# Reading a helical interface, swap by swap

Picture an aspartate on the face of a helix, with leucine, valine and isoleucine for neighbours: a negative charge beside a greasy stretch of surface. It belongs to our target, an ArsR family DNA-binding transcriptional regulator from Treponema.

Here is the target: MNKKEFKRLQGMFLKCSPLFVALGDVIRQKIMLEVAESGFDGINVTELASRFKLSRPAVSHHLKVLKDSGLLVSVKKRTQIFYRAEFKKNLKTVDNLIHSVLEVVEAEEKLRLENS

And here is our starting minibinder, 72 residues long: DDETDWENWTDEEALARILDTGQEFMGRALHYLFDDPGDDDPDARELALLLAAQVRTFATFVINIREALRRR

Predicted starting complex, target first:
């Protein structure tokens, strides 16, 4: 593949990197499951800290990483901050990356067959 | 068919789509990576290796999220 195409695909991979990094931690994956199960109303830091037996600062750190990756949004309700899951935007970006690299793999397989 | 109307999809439809896409990629990528690597384009091989590592973890997470949404 040419250098322009390779750099474009690297750029797409870099756009997905915060998501992949955020999900590389087992505790963060479990936190995401709890947040997803809480639905539209969401869940606050106090409840998550209790469920995971973690300090509030530790939970807040994990939530910041997930929010910065785009997997969560926060909503202020009176004096509390609640978090809910946000999937579709990130899923579209990952799907586009996978399809783009799949096209490269398919083209390389075709060249192997033509050269053998 | 390079346009997908993701904003009109439910979360379940989007999760099902990405799981299908990930499974197709893993099947093709593993076949490509293990079948006669002699004249491989090194850039294409690098992208496939990097993405395969991420897709496996991501697919497991997607399966678990779909289960969590069903329990809601």
């Amino acid at each position: 593949m040419n250098k322009k195409e390779f750099k474009r695909l690297q750029g797409m991979f870099l756009k997905c990197s915060p998501l992949f990094v955020a999900l590389g931690d087992v505790i963060r994956q479990k936190i995401m499951l709890e947040v997803a199960e809480s639905g539209f109303d969401g869940i606050n830091v106090t409840e998550l800290a209790s469920r995971f037996k973690l300090s509030r600062p530790a939970v807040s750190h994990h939530l910041k990483v997930l929010k910065d990756s785009g997997l969560l949004v926060s909503v202020k309700k009176r004096t509390q901050i609640f978090y809910r899951a946000e999937f579709k935007k990130n899923l579209k970006t990952v799907d586009n990356l996978i399809h783009s690299v799949l096209e490269v793999v398919e083209a390389e397989e075709k060249l192997r067959l033509e050269n053998s | 068919d390079d346009e997908t109307d993701w904003e009109n999809w439910t979360d379940e439809e989007a999760l099902a789509r990405i799981l299908d896409t990930g499974q197709e990629f893993m099947g093709r990528a593993l076949h490509y990576l293990f079948d006669d690597p002699g004249d491989d384009d090194p850039d294409a091989r690098e992208l496939a290796l990097l993405l395969a590592a991420q897709v496996r973890t991501f697919a497991t997470f997607v399966i678990n999220i779909r289960e969590a949404l069903r329990r809601r």

That aspartate is the target's Asp95, and the binder lays two helices and their adjoining loops across the surface around it. Every structure and every change in binding we discuss comes from computation, with nothing measured. Swaps are always in the binder, and each design is made from, and compared with, the best so far, which we call the incumbent.

## 1. Thr21Arg

We begin in the binder's first helix, where Thr21 hydrogen-bonds to the target's Asp95 and His99 and leans against Ile98. As for Thr21Arg, the binder ends up binding far worse in the prediction.

Arginine makes a salt bridge with Asp95 and keeps a hydrogen bond to His99, but it leaves Ile98. Perhaps an exposed charge pair cannot repay the loss of that close nonpolar fit.

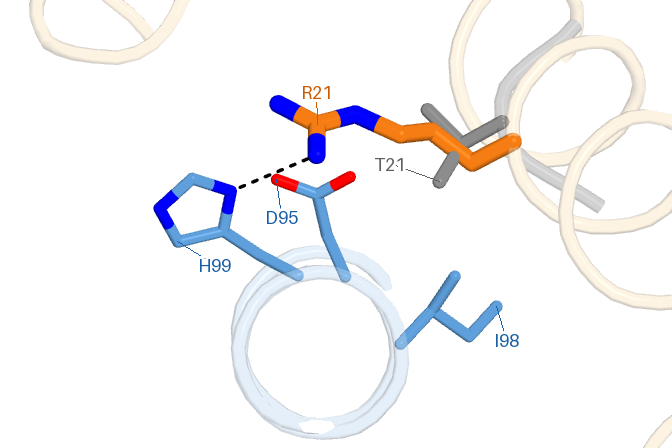
Thr21Arg beside the target's Asp95, Ile98 and His99, with the old side chain gray, the new one orange and target residues blue, as in all the close-ups. Dashes in these pictures mark polar contacts in a single prediction; the text follows the consensus of the predictions, so the two can differ.

## 2. Gln54Asp

In the second helix, Gln54 rests against the target's Phe13 and Phe20. If Gln54Asp is engineered into this binder, the target is predicted to find it a much looser partner.

Aspartate still touches both rings. The likely trouble is its charge, which is costly to shield from water and finds no partner in a phenylalanine.

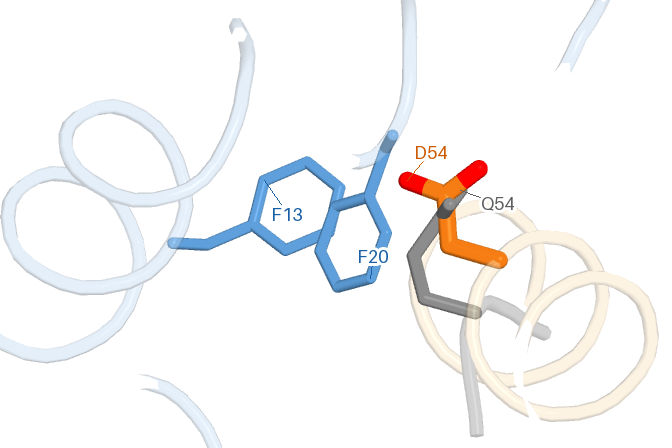
Gln54Asp with the target's Phe13 and Phe20.

## 3. Val55Leu

Next door, the binder's Val55 touches the target's Ile98. Adding Val55Leu should make binding tighter.

Leucine meets the same isoleucine, so a new partner is not the explanation. It may fill the space better, and it generally suits a helix better than valine does. This design becomes the incumbent.

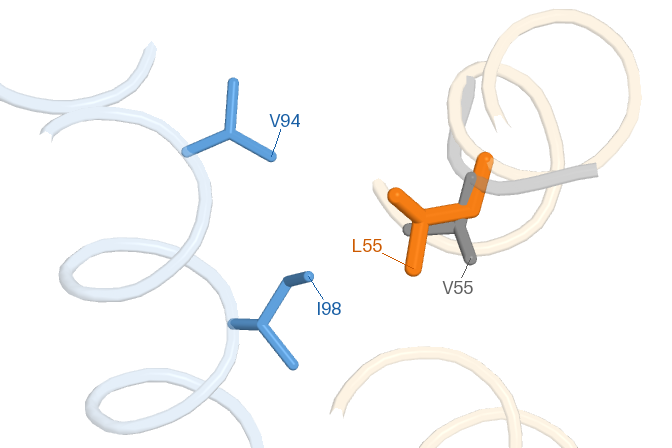
Val55Leu with the target's Val94 and Ile98.

## 4. Glu3Tyr, Trp6Leu, Leu15Asn and Asp43Ala

The binder's Glu3 has no lasting contact, while Trp6 lies over the target's Leu91, Lys92 and Asp95. Leu15 also touches Leu91, and Asp43 meets Met1 and Phe6. Relative to the incumbent, these swaps make a far poorer predicted binder.

No reliable pose emerges, so we cannot read new contacts. Stripping nonpolar cover from Leu91 is a plausible cause, but no swap is isolated.

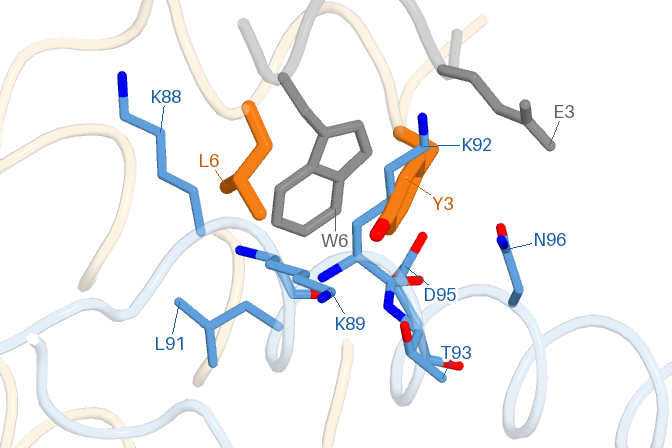
Trp6Leu and Glu3Tyr, laid onto the earlier pose, near target residues including Leu91, Lys92 and Asp95.

## 5. Gln54Asp, alongside Leu55

In the incumbent, Gln54 touches just the target's Phe20. The Gln54Asp variant probably binds the target far worse.

Aspartate keeps that contact, while the binder's distant Arg28 and Tyr32 lose polar links to the target. Seeing the penalty in both backgrounds supports our inference that this aromatic patch dislikes an acid.

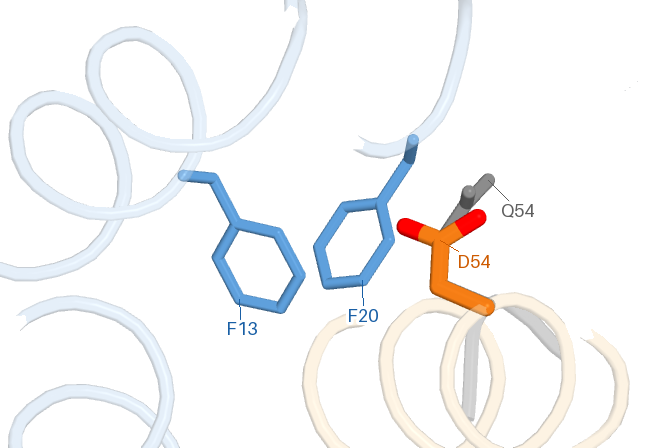
Gln54Asp against the target's Phe13 and Phe20.

## 6. Glu3Asn

Glu3, in the binder's opening loop, holds nothing steadily on the target. As for Glu3Asn, the modelled binder ends up binding about as well as before.

Asparagine finds no regular partner either, which presumably explains why removing the charge matters so little. We keep the incumbent.

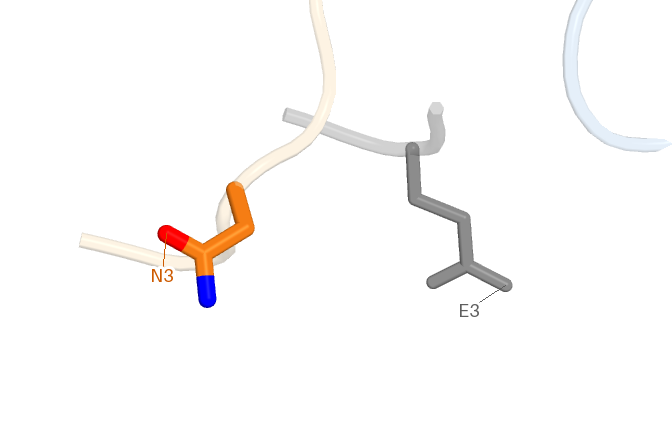
Glu3Asn, with the old binder laid onto the new pose and no target residue near enough to draw.

## 7. Asp41Gln, Leu47Val, Leu51Ile and Leu55Phe

The binder's Asp41 hydrogen-bonds with the target's Met1 and Glu108. Leu47 covers Met1, Phe6, Leu9 and Phe13; Leu51 reaches Phe13, Leu97, Ile98 and Val101; and Leu55 meets Ile98. With these swaps engineered in, the target is expected to find a much looser partner.

Gln41 loses the hydrogen bonds, Val47 retains only Phe6, and Ile51 lets go of Ile98, though Phe55 adds Val94. Blame is uncertain, but hydrophobic side chains seem to need the right shape and reach too.

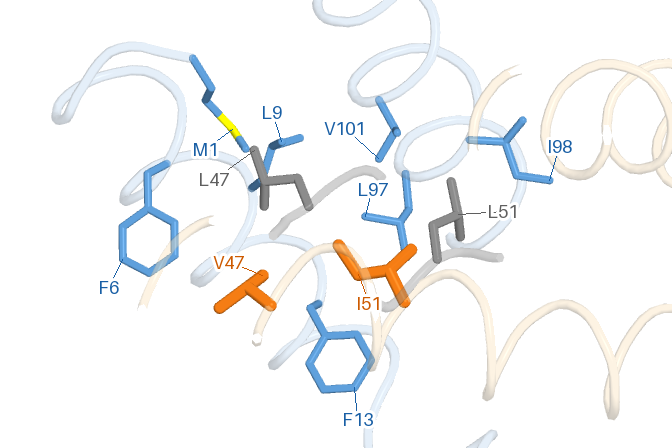
Leu51Ile and Leu47Val among target residues including Phe6, Phe13, Ile98 and Val101.

## 8. Ile18Phe, Tyr32Ala, Asp41Leu and Leu55Phe

The binder's Ile18 sits against the target's Leu91, Val94 and Asp95, and Tyr32 spans Val105, Glu108, Glu109 and Arg112. Asp41 bonds with Met1 and Glu108, and Leu55 touches Ile98. Adding these swaps should make binding much weaker.

The complex cannot be placed with confidence. The added rings may crowd the centre while alanine gives up a broad contact, but we cannot separate the effects.

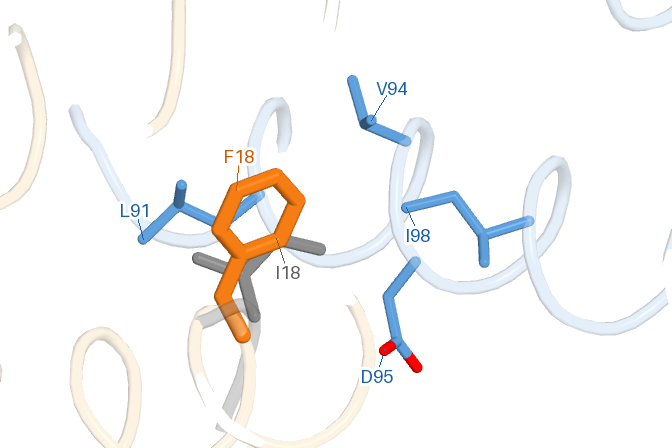
Ile18Phe with the target's Leu91, Val94, Asp95 and Ile98.

## 9. Ala68Val

Late in the second helix, Ala68 only grazes the target's Leu33 and Glu37. Relative to the incumbent, Ala68Val makes an equivalent predicted binder.

Valine settles against Leu33, Ala36 and Glu37, but the binder's Leu69 loses Ala36 and its Arg71 loses a salt bridge to Glu37. Gains and losses may cancel, and the incumbent stays.

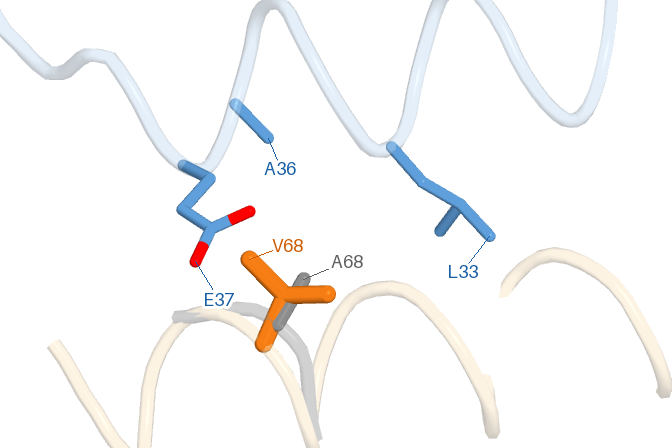
Ala68Val with the target's Leu33, Ala36 and Glu37.

## 10. Trp6Tyr, Thr10Ser, Ile65Leu and Ala68Val

The binder's Trp6 covers the target's Leu91, Lys92 and Asp95, and Thr10 brushes Lys88. Ile65 meets Met32, Leu33 and Phe87, while Ala68 skims Leu33 and Glu37. This variant probably binds the target better.

Tyr6 keeps the tryptophan's partners and adds a hydrogen bond to Asp95, and nearby Thr4 now bonds to the target's Lys92. Ser10 changes little, Leu65 releases Met32, and Val68 nestles against Leu33, Ala36 and Glu37. A better anchored loop is an attractive explanation, though no single swap can claim the credit. All four go forward in the new incumbent.

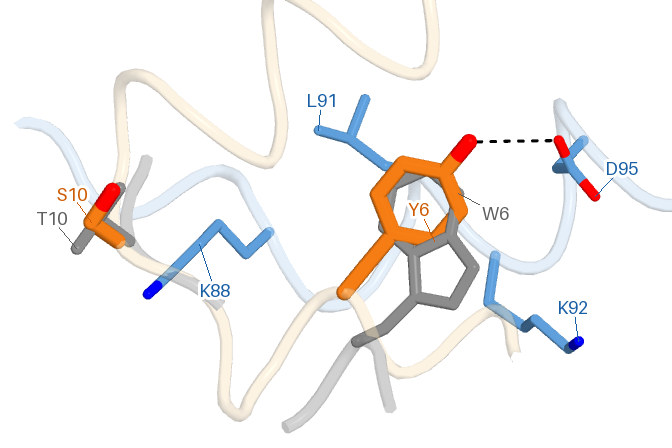
Trp6Tyr and Thr10Ser with the target's Lys88, Leu91, Lys92 and Asp95.

## 11. Thr4Lys, Glu7Tyr, Val68His and Arg72His

At one end of the binder, Thr4 bonds to the target's Lys92, and Glu7 engages Lys88 and Lys89. At the other, Val68 and Arg72 gather around Ala36 and Glu37. As for these swaps, the binder ends up binding far worse by computation.

We get no trustworthy pose. Adding a lysine and removing an acid beside target lysines looks unfavourable, but the histidines could also contribute.

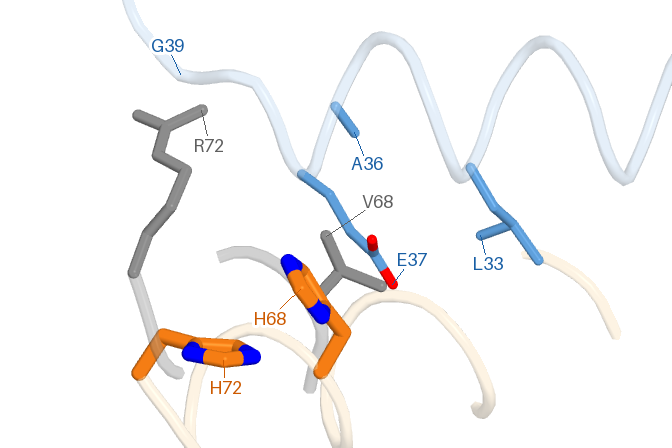
Val68His and Arg72His with the target's Leu33, Ala36, Glu37 and Gly39.

## 12. Glu7Trp, Asp41Glu, Thr57Tyr and Leu65Phe

The binder's Glu7 lies by the target's Lys88 and Lys89, and Asp41 bonds with Met1 and Glu108. Thr57 brushes Leu23 and Gln29, while Leu65 touches Leu33 and Phe87. If these swaps go in, the target is predicted to find a much looser partner.

The binding arrangement is left uncertain. Every replacement is larger than the original, so crowding is one possibility.

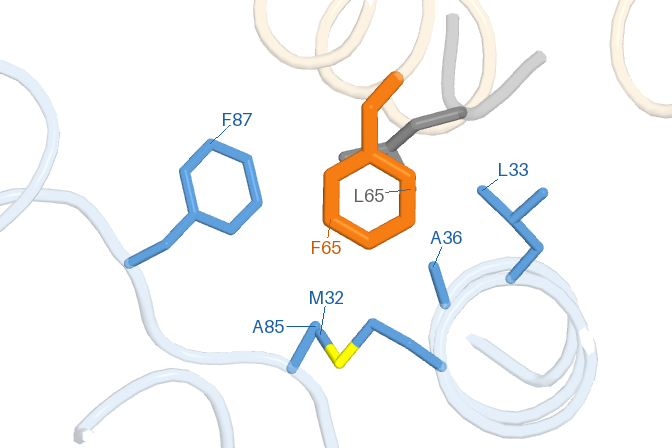
Leu65Phe with the target's Met32, Leu33, Ala36, Ala85 and Phe87.

## 13. Thr21Glu, Arg28Glu, Tyr32Lys and Asp40Leu

The binder's Thr21 bonds to the target's Asp95, and Arg28 forms salt bridges with Glu106 and Glu109. Tyr32 stretches from Val105 to Arg112, and Asp40 pairs with Arg112. Adding these swaps should make binding much weaker.

Glu21 now faces Asp95 with a like charge, Glu28 disengages, and Leu40 hardly reaches Arg112. Lys32 gains a salt bridge to Glu109 but drops the tyrosine's other partners. Together, they probably spoil the charge match along this largely acidic target helix.

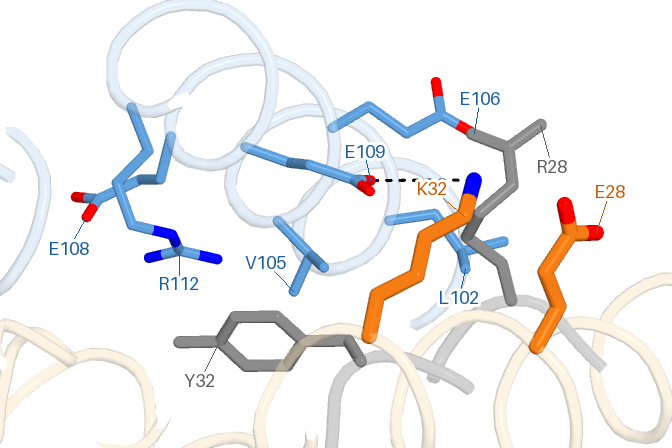
Tyr32Lys and Arg28Glu along target residues including Val105, Glu106, Glu109 and Arg112.

## 14. Leu65Phe

The binder's Leu65 rests against the target's Leu33 and Phe87. Relative to the incumbent, Leu65Phe alone makes a poorer predicted binder.

The ring keeps both partners and adds Ala36, yet the binder's Thr4 loses its hydrogen bonds to Lys92. Perhaps the extra bulk shifts the binder enough to loosen that loop.

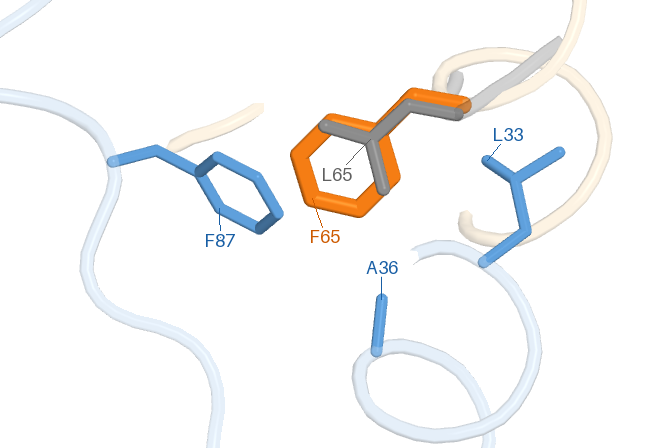
Leu65Phe with the target's Leu33, Ala36 and Phe87.

## 15. Asp36Leu

Asp36, in the loop between the binder's helices, has no consistent target partner. The Asp36Leu variant probably binds about equally well.

Leucine touches the target's Glu109 and Arg112, and its backbone bonds to Arg112. The binder's Tyr32, however, gives up its own Glu109 contact and backbone bond to Arg112. This looks like a trade, and we keep the incumbent.

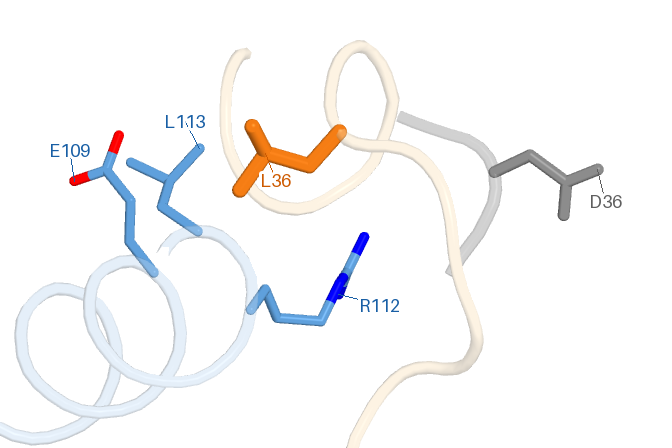
Asp36Leu near the target's Glu109, Arg112 and Leu113, with the old binder laid onto the new pose.

## 16. Tyr6Ala

The binder's Tyr6 covers the target's Leu91 and Lys92 and hydrogen-bonds to Asp95. As for Tyr6Ala, the binder ends up binding worse in the model.

Alanine reaches only Lys92, and the binder's Thr4 and Glu7 lose backbone hydrogen bonds to the target. We infer that the ring both covers surface and steadies the loop.

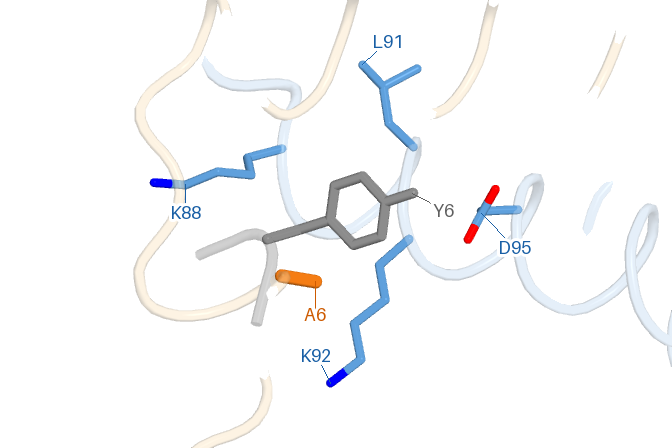
Tyr6Ala with the target's Lys88, Leu91, Lys92 and Asp95.

## 17. Leu47Glu

The binder's Leu47 sits among the target's Met1, Phe6, Leu9 and Phe13. If Leu47Glu is engineered in, the target is expected to find a much looser partner.

Glutamate abandons that whole cluster and merely grazes the target's Gln10. A charged group presumably prefers water to such an oily patch.

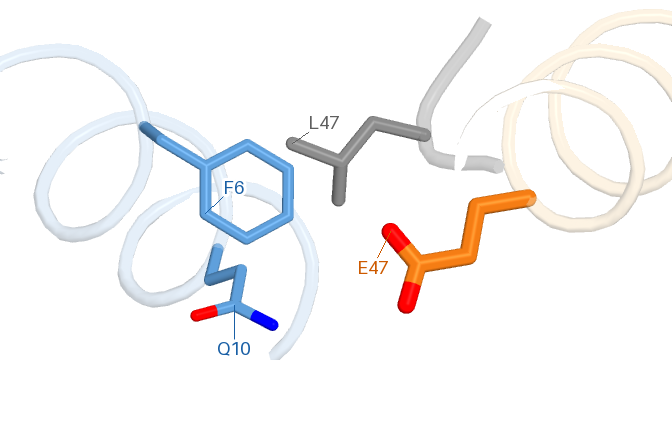
Leu47Glu near the target's Phe6 and Gln10, with the old binder laid onto the new pose.

## 18. Thr21Lys

The incumbent's Thr21 bonds to the target's Asp95 and touches Ile98 and His99. Adding Thr21Lys should leave binding about the same.

Lysine loses the hydrogen bond but lies against all those residues. Arginine and glutamate both left Ile98, so keeping that contact may matter more than gaining a salt bridge, although the backgrounds differ. The incumbent stays.

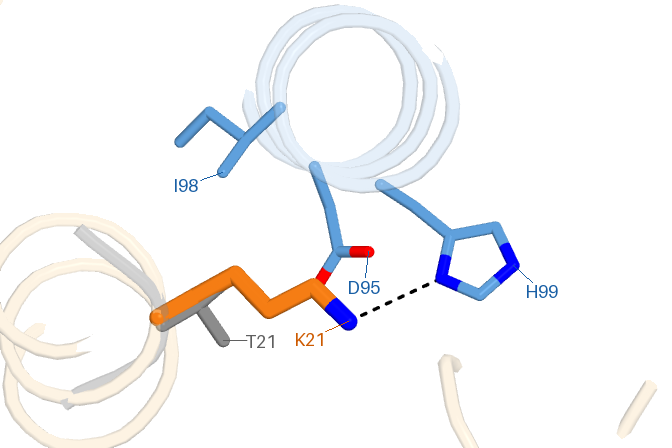
Thr21Lys with the target's Asp95, Ile98 and His99.

## 19. Thr4Val, Arg28Glu, Leu47Phe and Asn64Ala

The binder's Thr4 bonds to the target's Lys92, and Arg28 pairs with Glu106 and Glu109. Leu47 occupies the cluster around Phe6, and Asn64 touches Leu33. Relative to the incumbent, these swaps make a poorer predicted binder.

Val4 disengages, and Glu28 brings a like charge close to Glu106. Phe47 exchanges Met1 for Gln10, while Ala64 keeps Leu33. The lost polar links are likely suspects, though none is tested alone.

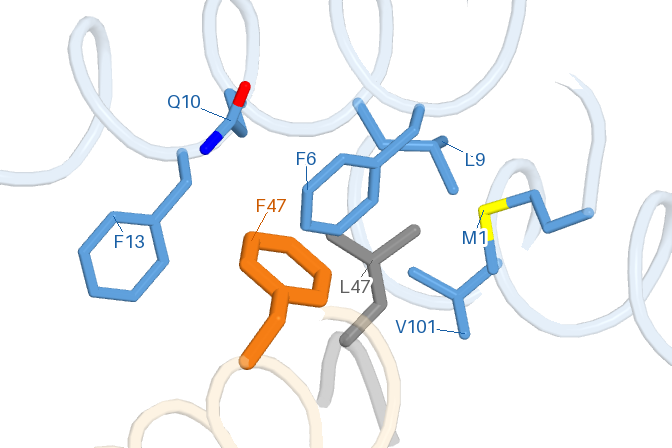
Leu47Phe with the target's Met1, Phe6, Leu9, Gln10, Phe13 and Val101.

## What this target wants

Our best design is the tenth, carrying Trp6Tyr, Thr10Ser, Val55Leu, Ile65Leu and Ala68Val. It is predicted to bind far better than the start, with a confidently modelled interface.

Its sequence is: DDETDYENWSDEEALARILDTGQEFMGRALHYLFDDPGDDDPDARELALLLAAQLRTFATFVINLREVLRRR

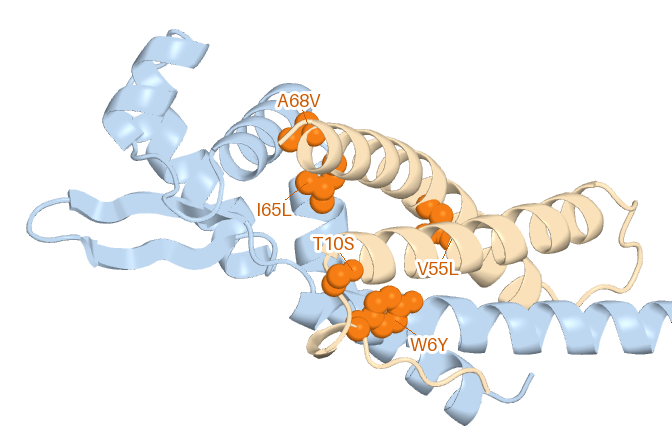
The final complex, with the target pale blue, the binder pale orange and the side chains that differ from the start as orange spheres.

The predictions favour a well-fitted nonpolar centre. The binder's Ile18, Phe25, Leu51 and Leu55 cover the target helix from Leu91 to Leu102, and Leu47 fills the cluster around Phe6 and Phe13. Phe58, Phe61 and Leu65 extend that surface toward the target's Leu23, Leu33 and Phe87, though the two phenylalanines are never varied. Leucine is preferred to valine at binder position 55 and to phenylalanine at 65.

Around the rim, they favour matched polar partners. Binder position 6 suits an aromatic ring, with tyrosine able to bond to the target's Asp95, and position 21 suits a side chain that stays against Ile98. Arg28 and Tyr32 complement the target's glutamates, and Thr4 holds Lys92, though that evidence comes from combined swaps.

Above all, the predictions argue against acids at binder positions 47 and 54, arginine at 21, and trimming away the ring at 6. Extra contacts at the edge, as at 36 and 68, bring no predicted gain alone, seemingly because neighbours give up contacts in return.